The target is a Knr4/Smi1-like domain-containing protein from an unclassified Chryseobacterium.

Target sequence: MKKVIFINKGLNNEDIKAVKCVDDKYMLLSYFVGQFRFLDDIQEVIDDLENVKNGLQTWGDIIYPLGNNWDIGYGNGSLDVENNVAYFLTGNKYNKSFKIPIQEFIDIMKDWKVFMT

Starting nanobody (VHH), numbered sequentially: QVQLQESGGGLVMTGGSLRLSCAVSGRVYSVPIMAWFRQAPGKEREFVSGMRLKPRETYSADSVKDRFTISRDKTKNTVYLQMNSLKPEDTAVYYCAALLKNYEEPTFEESEVDYWGQGTQVTVSS

Predicted structure:
């Protein structure tokens, strides 16, 4: 079952392309994916996740450099990766935390890159 | 717990260029937004340029919008300010700034700044 869908809103313009969650419990996933608007930024996320999945870096190694923060939705949540599972963790009591396999997350990011091409 | 060190200031002629650097150390992973401010003699410190580091978004004061470019080097924990077509009115001490809250719409008022560098002097001569 898909957790997010990609949509074109309104006028045929790249700035209108968006990610919607199919269920509100996946809101943090839709926010994280949709915040990346440039192909090279999307590819950077894919590369980081693949390096973690393949054991080339730990998640700690990914987060250490400046500019690799975990914030989702401007302080509404965060991303943590452990044992090849991506944890989307809420920053408040109203949003829901959830987890997905890292490969599913990578596949979603790759599909987003294709959609934004 | 975040330290900021500016470099690259100096004396330059009108129309010239300079590149300022801000080395970030300490808890660098906790910094979502970086900015440059400046303070000319006798004036209040003012916003120059800022960037959200991930996803990439950039912001500029209108007075520098087409002349100054903020950027970062992911591998060196360093943020840059490329200043082109410099004018005497750009003469100021330039400060690197770190915002620890990932504001959806940063205003770059000083109240949003959590850490400041010590500043680097830029002097633009006629």
């Amino acid at each position: 079952m898909k957790k997010v869908i990609f949509i074109n809103k309104g006028l045929n313009n790249e700035d209108i392309k968006a990610v919607k969650c199919v269920d509100d419990k996946y809101m943090l996933l839709s926010y994280f994916v949709g915040q990346f608007r440039f192909l090279d930024d999307i590819q950077e996320v894919i590369d980081d996740l693949e390096n973690v999945k393949n054991g080339l870096q730990t998640w700690g190694d990914i987060i250490y450099p400046l500019g690799n923060n975990w914030d989702i939705g401007y302080g509404n949540g965060s991303l943590d990766v452990e044992n090849n599972v991506a944890y989307f963790l809420t920053g408040n009591k109203y949003n829901k935390s959830f987890k997905i396999p890292i490969q599913e997350f990578i596949d979603i990011m790759k599909d987003w890159k294709v959609f934004m091409t | 717990q975040v330290q900021l060190q500016e470099s690259g200031g100096g004396l330059v002629m009108t129309g010239g260029s300079l590149r300022l650097s801000c080395a970030v150390s300490g808890r660098v992973y906790s910094v979502p937004i970086m900015a440059w401010f400046r303070q000319a003699p006798g004036k209040e410190r003012e916003f120059v340029s800022g960037m959200r580091l991930k996803p990439r978004e950039t912001y500029s004061a209108d007075s520098v919008k087409d002349r100054f470019t903020i950027s970062r080097d992911k591998t060196k924990n360093t943020v840059y300010l490329q200043m082109n077509s410099l004018k005497p009115e750009d003469t100021a001490v330039y400060y690197c700034a770190a915002l620890l809250k990932n504001y959806e719409e940063p205003t770059f008022e000083e109240s949003e700044v959590d850490y400041w560098g010590q500043g680097t002097q830029v002097t633009v001569s006629s």

All structures and outcomes below are computed rather than measured, and real binding may differ.

In trial 1, the binder with N102D should bind the target less avidly than the starting design. N102, in CDR3, hydrogen-bonds to target D71. Aspartate lacks the amide donor and, in this pose, probably sets two negative charges side by side.

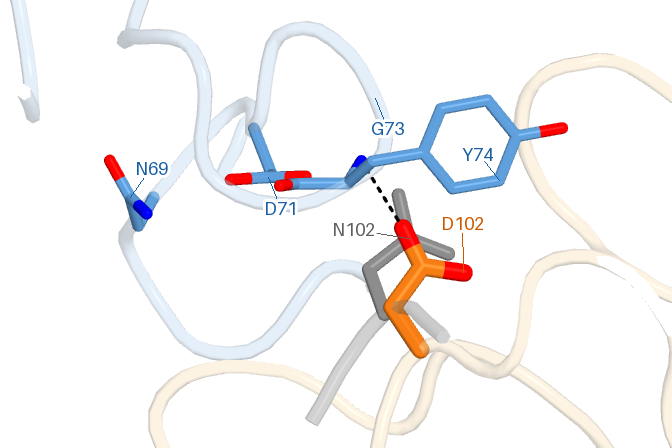
N102D near target D71 and Y74, with the old side chain gray, the new one orange and target residues blue. These views use one predicted model apiece and draw its polar contacts as dashes; the text follows the consensus of the predictions, so the two can differ.

With E104D applied in trial 2, binding is presumably reduced. E104, also in CDR3, rests against target Y74. The variant cannot be placed reliably, but since its charge is unchanged, the shorter reach may be responsible.

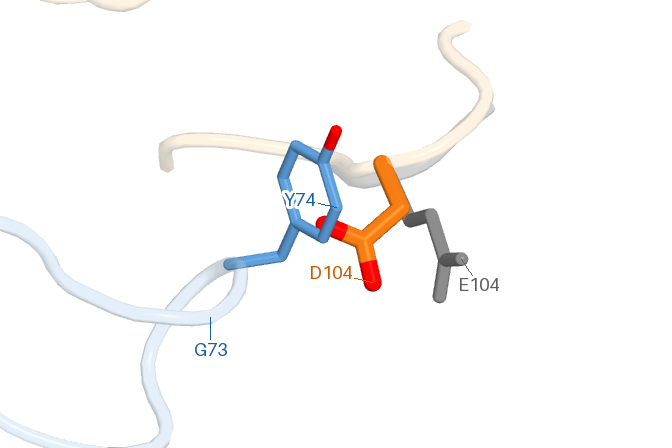
E104D overlaid on the earlier pose, near target G73 and Y74.

Should the binder carry P32G, L53E, Y103Q and E104P (trial 3), its affinity is predicted to fall. Beforehand, P32 in CDR1 meets target N69, and L53 in CDR2 meets target L66 and G67. Target Y74 supports binder E104 and is grazed by Y103. With all three loops altered, no single mutation can be blamed.

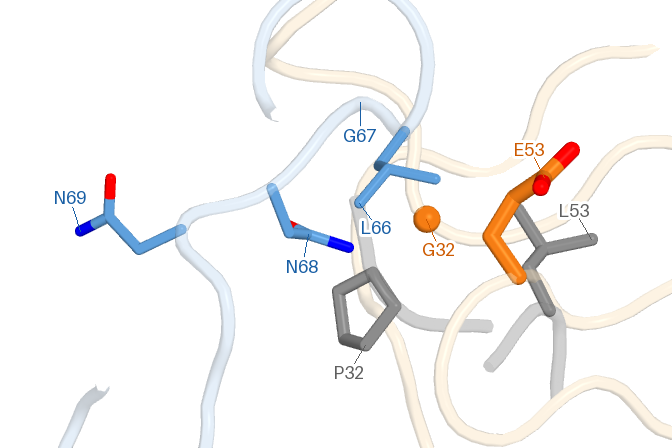
L53E and P32G near target L66, G67, N68 and N69.

In trial 4, N102R seems unfavorable to modelled binding. Arginine could in principle pair with target D71, but no dependable pose emerges. As either charge fares worse than asparagine here, the compact, neutral hydrogen bond may suit this arrangement better.

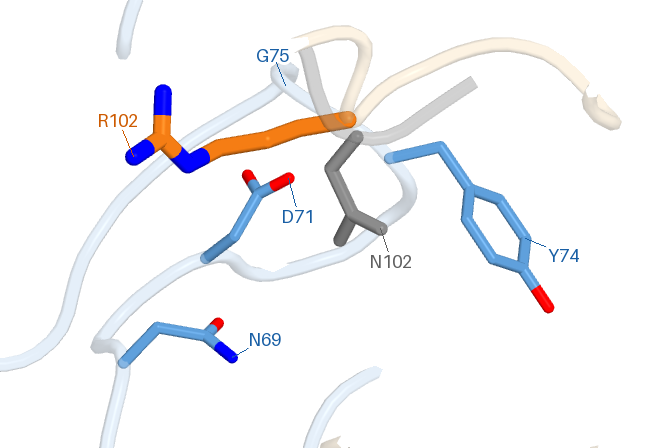
N102R overlaid on the earlier pose, near target N69, D71 and Y74.

If the binder undergoes V28I and E104K (trial 5), its complex is expected to form less readily. V28 in CDR1 lies against target L66, and E104 against target Y74. The effects of added bulk and reversed charge cannot be separated.

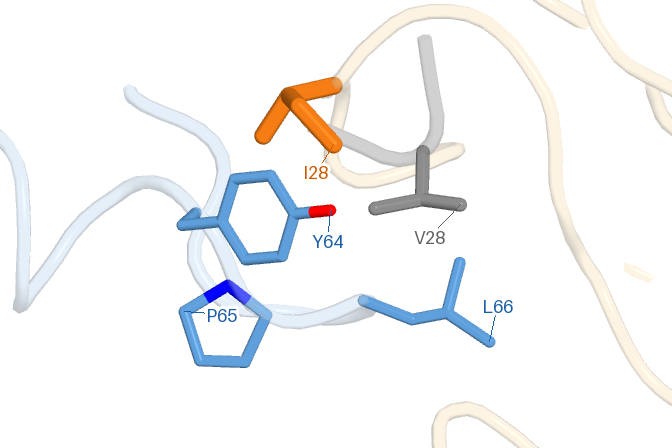
V28I overlaid on the earlier pose, near target Y64, P65 and L66.

In trial 6, the binder with P55G should bind less avidly than the working design, which is still the starting sequence. P55 in CDR2 packs against target Q35 and F36. Glycine removes the ring and frees the backbone, and either change could account for the loss.

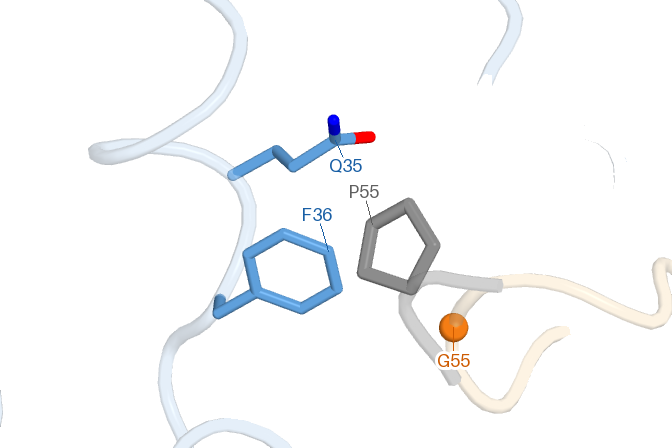
P55G beside target Q35 and F36.

With R52V applied in trial 7, binding is presumably reduced. R52 in CDR2 lies against target Y74. A long arginine can cover an aromatic ring that a short, branched valine probably cannot reach.

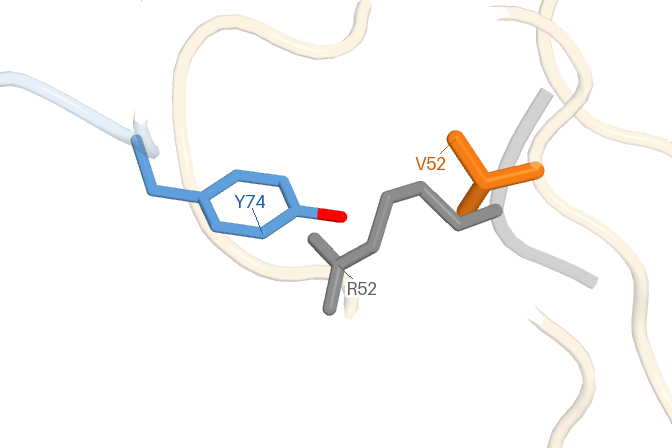
R52V beside target Y74.

Should the binder carry R56L (trial 8), its predicted affinity falls. R56 in CDR2 forms salt bridges with D40 and D41 in a helical part of the target. Leucine can pair with neither carboxylate, which suggests that this acidic patch needs a positive partner.

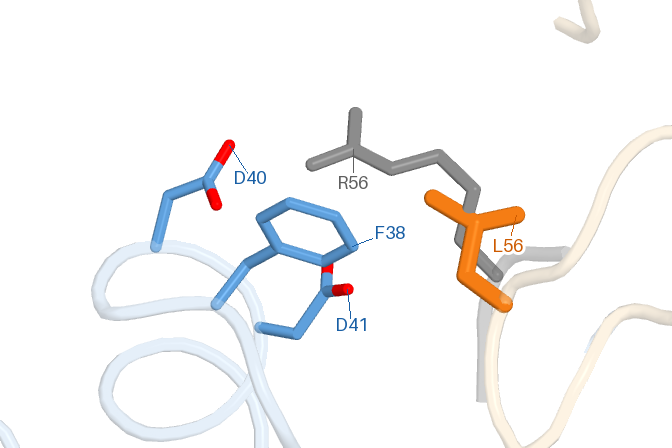
R56L overlaid on the earlier pose, near target F38, D40 and D41.

In trial 9, V31I seems favorable to modelled binding. V31 in CDR1 packs against target L66, whereas I31 makes a backbone-to-backbone hydrogen bond with target P65. The backbone of binder G26 gains a bond to target Y64, while binder L53, K74 and N77 lose interactions with target G67, E44 and L66, respectively. The larger side chain may reseat the loop. V31I enters the working design.

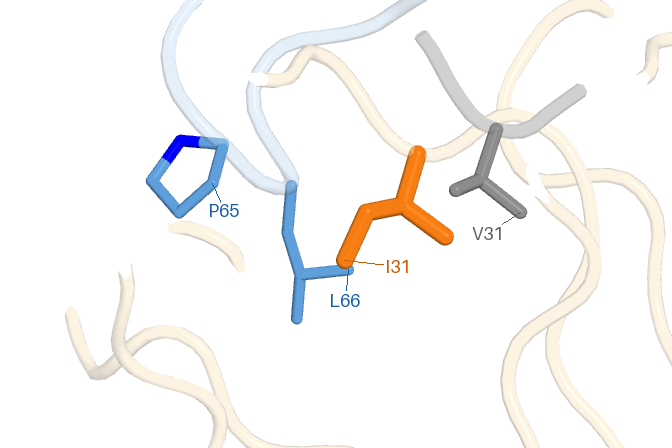
V31I beside target P65 and L66.

If the binder undergoes K54E and N102Y (trial 10), its complex is expected to form far less readily. K54 in CDR2 touches target F36 and N68 and forms salt bridges with E44 and D48. Binder N102 bonds to target D71 and leans on Y74. Charge repulsion and a lost hydrogen bond are both plausible, but this trial cannot distinguish them.

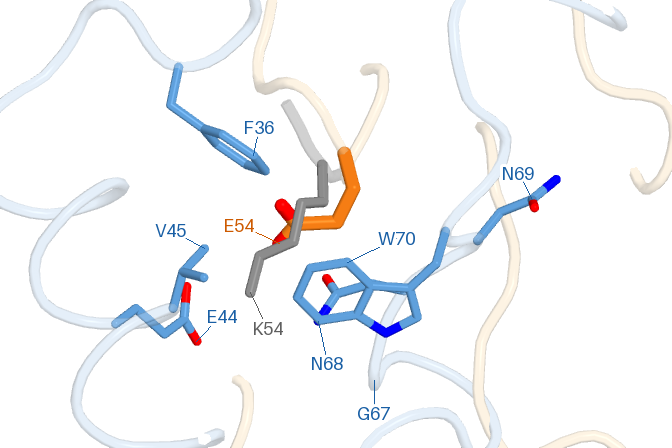
K54E overlaid on the earlier pose, near target F36, E44 and N68.

In trial 11, the binder with Y29E should bind less avidly than the working design. Y29 in CDR1 only brushes target Y64 and P65, and the variant's pose is uncertain, so the contacts do not explain the loss.

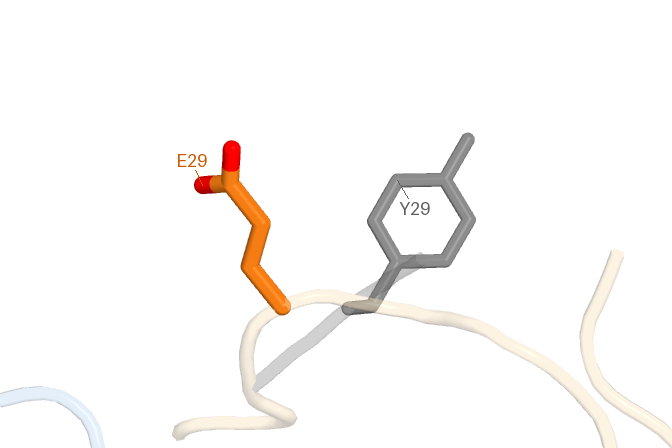
Y29E overlaid on the earlier pose, with no target residue close enough to draw.

With E104F applied in trial 12, binding is presumably reduced. Phenylalanine might stack on target Y74, the partner of binder E104, but no reliable pose supports this. Taken with E104D, the result suggests that the site prefers both the shape and the polarity of glutamate.

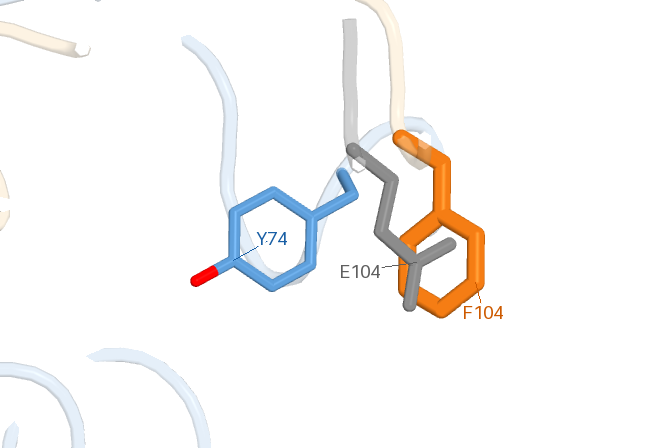
E104F beside target Y74.

Should the binder carry S30G and R52K (trial 13), its affinity is predicted to fall. S30 in CDR1 hydrogen-bonds to the backbone of target N68, and R52 rests on target Y74. The hydroxyl and guanidinium groups disappear together, so either could matter.

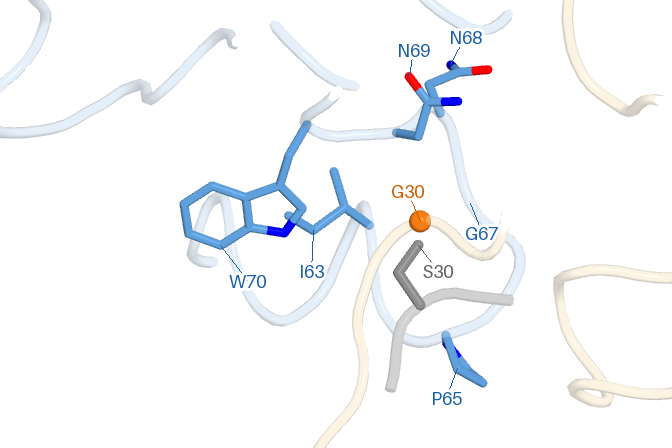
S30G near target I63, P65, N68 and W70.

In trial 14, K54E alone seems strongly unfavorable to modelled binding, so a large loss does not require N102Y. Glutamate replaces a lysine paired with target E44 and D48, probably turning attraction into repulsion.

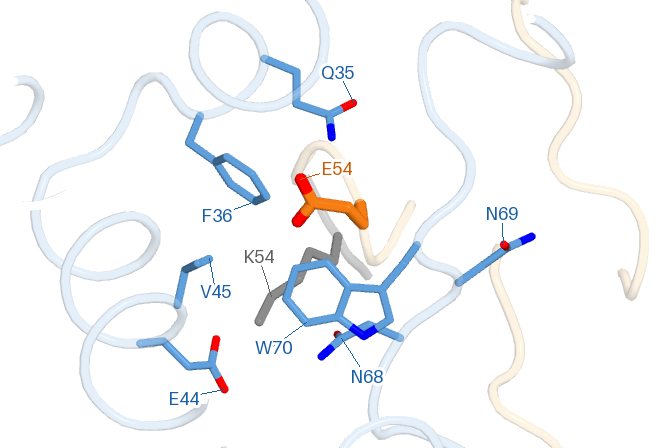
K54E overlaid on the earlier pose, near target Q35, F36, E44 and N68.

If the binder undergoes Y29E and K54I (trial 15), its complex is expected to form more readily. I54 gives up the salt bridges, keeps target F36 and N68 and adds Q35, while E29 only skims target P65. Binder I31 gains packing with target P65, and K74 with target E44 and L66. Binder G26 and P32 lose their contacts with target Y64 and N69.

Since Y29E alone was unfavorable, the gain points to K54I. Nonpolar packing apparently suits this site better than ion pairing. Both mutations are carried forward.

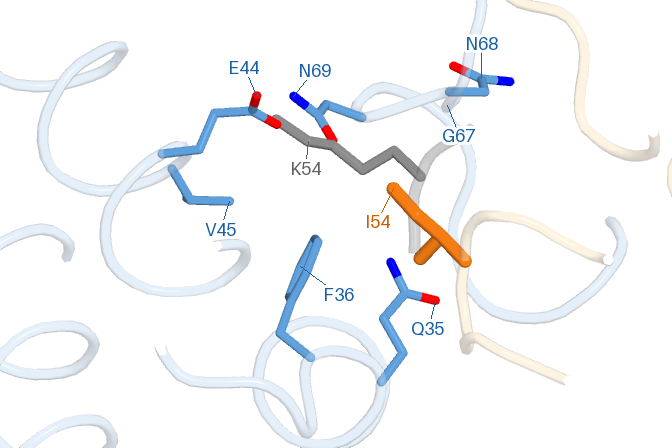
K54I near target Q35, F36, E44 and N68.

In trial 16, the binder with the reversion I31V should bind more avidly than the working design. Valine keeps the backbone hydrogen bond to target P65 but loses the packing there, so the contacts do not explain the gain. The preferred size at position 31 appears to depend on the surrounding sequence. V31 is kept.

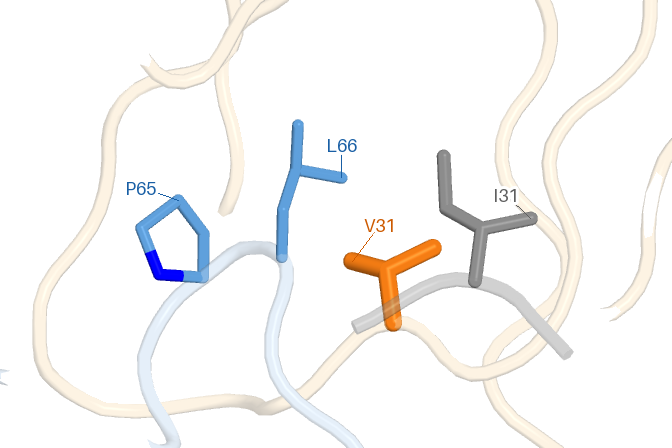
I31V beside target P65 and L66.

With I54K applied in trial 17, binding is presumably much reduced. I54 now contacts target Q35, F36, N68 and N69, whereas lysine keeps only F36 and recovers no salt bridge. Binder S30 loses hydrogen bonds to target I63 and W70, and V24 leaves target P65. New packing of binder P55 on target Q35 and of N77 on target L66 apparently does not compensate. This single reversion supports the value of I54, which stays.

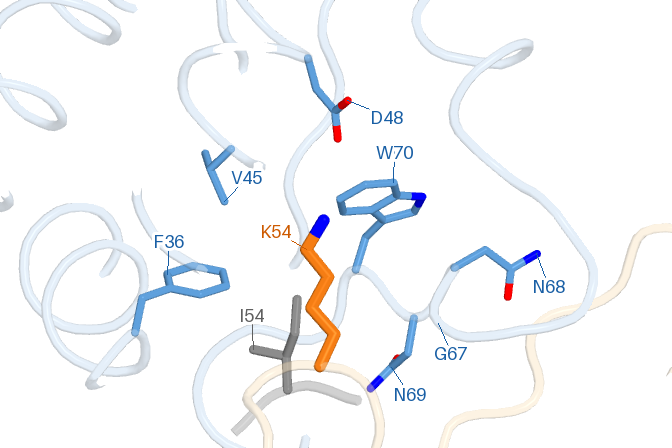
I54K near target F36, D48, N68 and N69.

Should the binder carry V28I, V31I, K101S and N102D (trial 18), its affinity is predicted to rise. The pose shifts. Where V28 hardly reached target Y64, I28 packs against target I63 and bonds through its backbone to target N68. I31 retains the backbone bond with target P65. In CDR3, position 101 has no stable contact before or after, and D102 gives up the bond to target D71, only grazing Y74 and G75.

Binder S30 trades its bond to target I63 for bonds to N68 and D71, binder I54 gains target G67, and binder V24 leaves target P65 and L66. With S30 now engaging D71, N102D may be less costly than in trial 1. No mutation can be credited alone, and all four are kept.

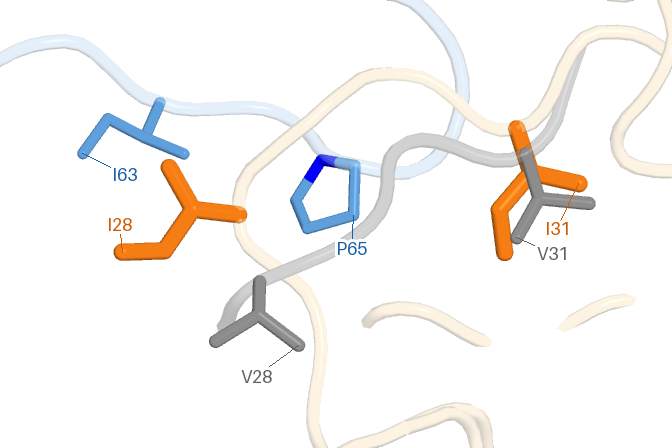
V28I and V31I near target I63 and P65, with the old binder overlaid on the new pose.

The trial 18 design is the best overall and is predicted to bind far better than the start, with a confidently modelled interface. It carries V28I, Y29E, V31I, K54I, K101S and N102D.

Final sequence: QVQLQESGGGLVMTGGSLRLSCAVSGRIESIPIMAWFRQAPGKEREFVSGMRLIPRETYSADSVKDRFTISRDKTKNTVYLQMNSLKPEDTAVYYCAALLSDYEEPTFEESEVDYWGQGTQVTVSS

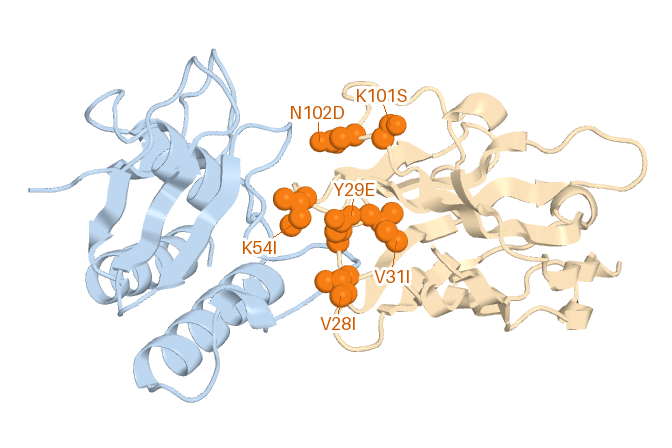
The final complex, with the target pale blue, the binder pale orange and side chains that differ from the start as orange spheres.

The predictions favor a binder that grips the target loop from I63 to Y74, mainly through CDR1, CDR2 and the framework. In CDR1, they favor branched aliphatic residues at 28 and 31, with the choice of valine or isoleucine depending on context, and a hydroxyl at 30 to bond with target N68 and D71. Nonpolar binder M34, L53 and V79 gather around target L66. The clearest preference is for isoleucine at binder position 54, which ends up against target G67 and D71.

Positive charge is favored opposite the target's helical acids: binder R56 pairs with D40 and D41, while framework R72 and K74, neither tested by mutation, pair with D41 and E44, respectively. Around target Y74, the predictions favor keeping the long R52, the rigid P55 and the full-length E104. They argue against a charged residue at 54, especially glutamate, and against shortening 52, neutralizing 56, loosening 55 or replacing 104. Charge at 102 is also disfavored while that residue is the partner of target D71.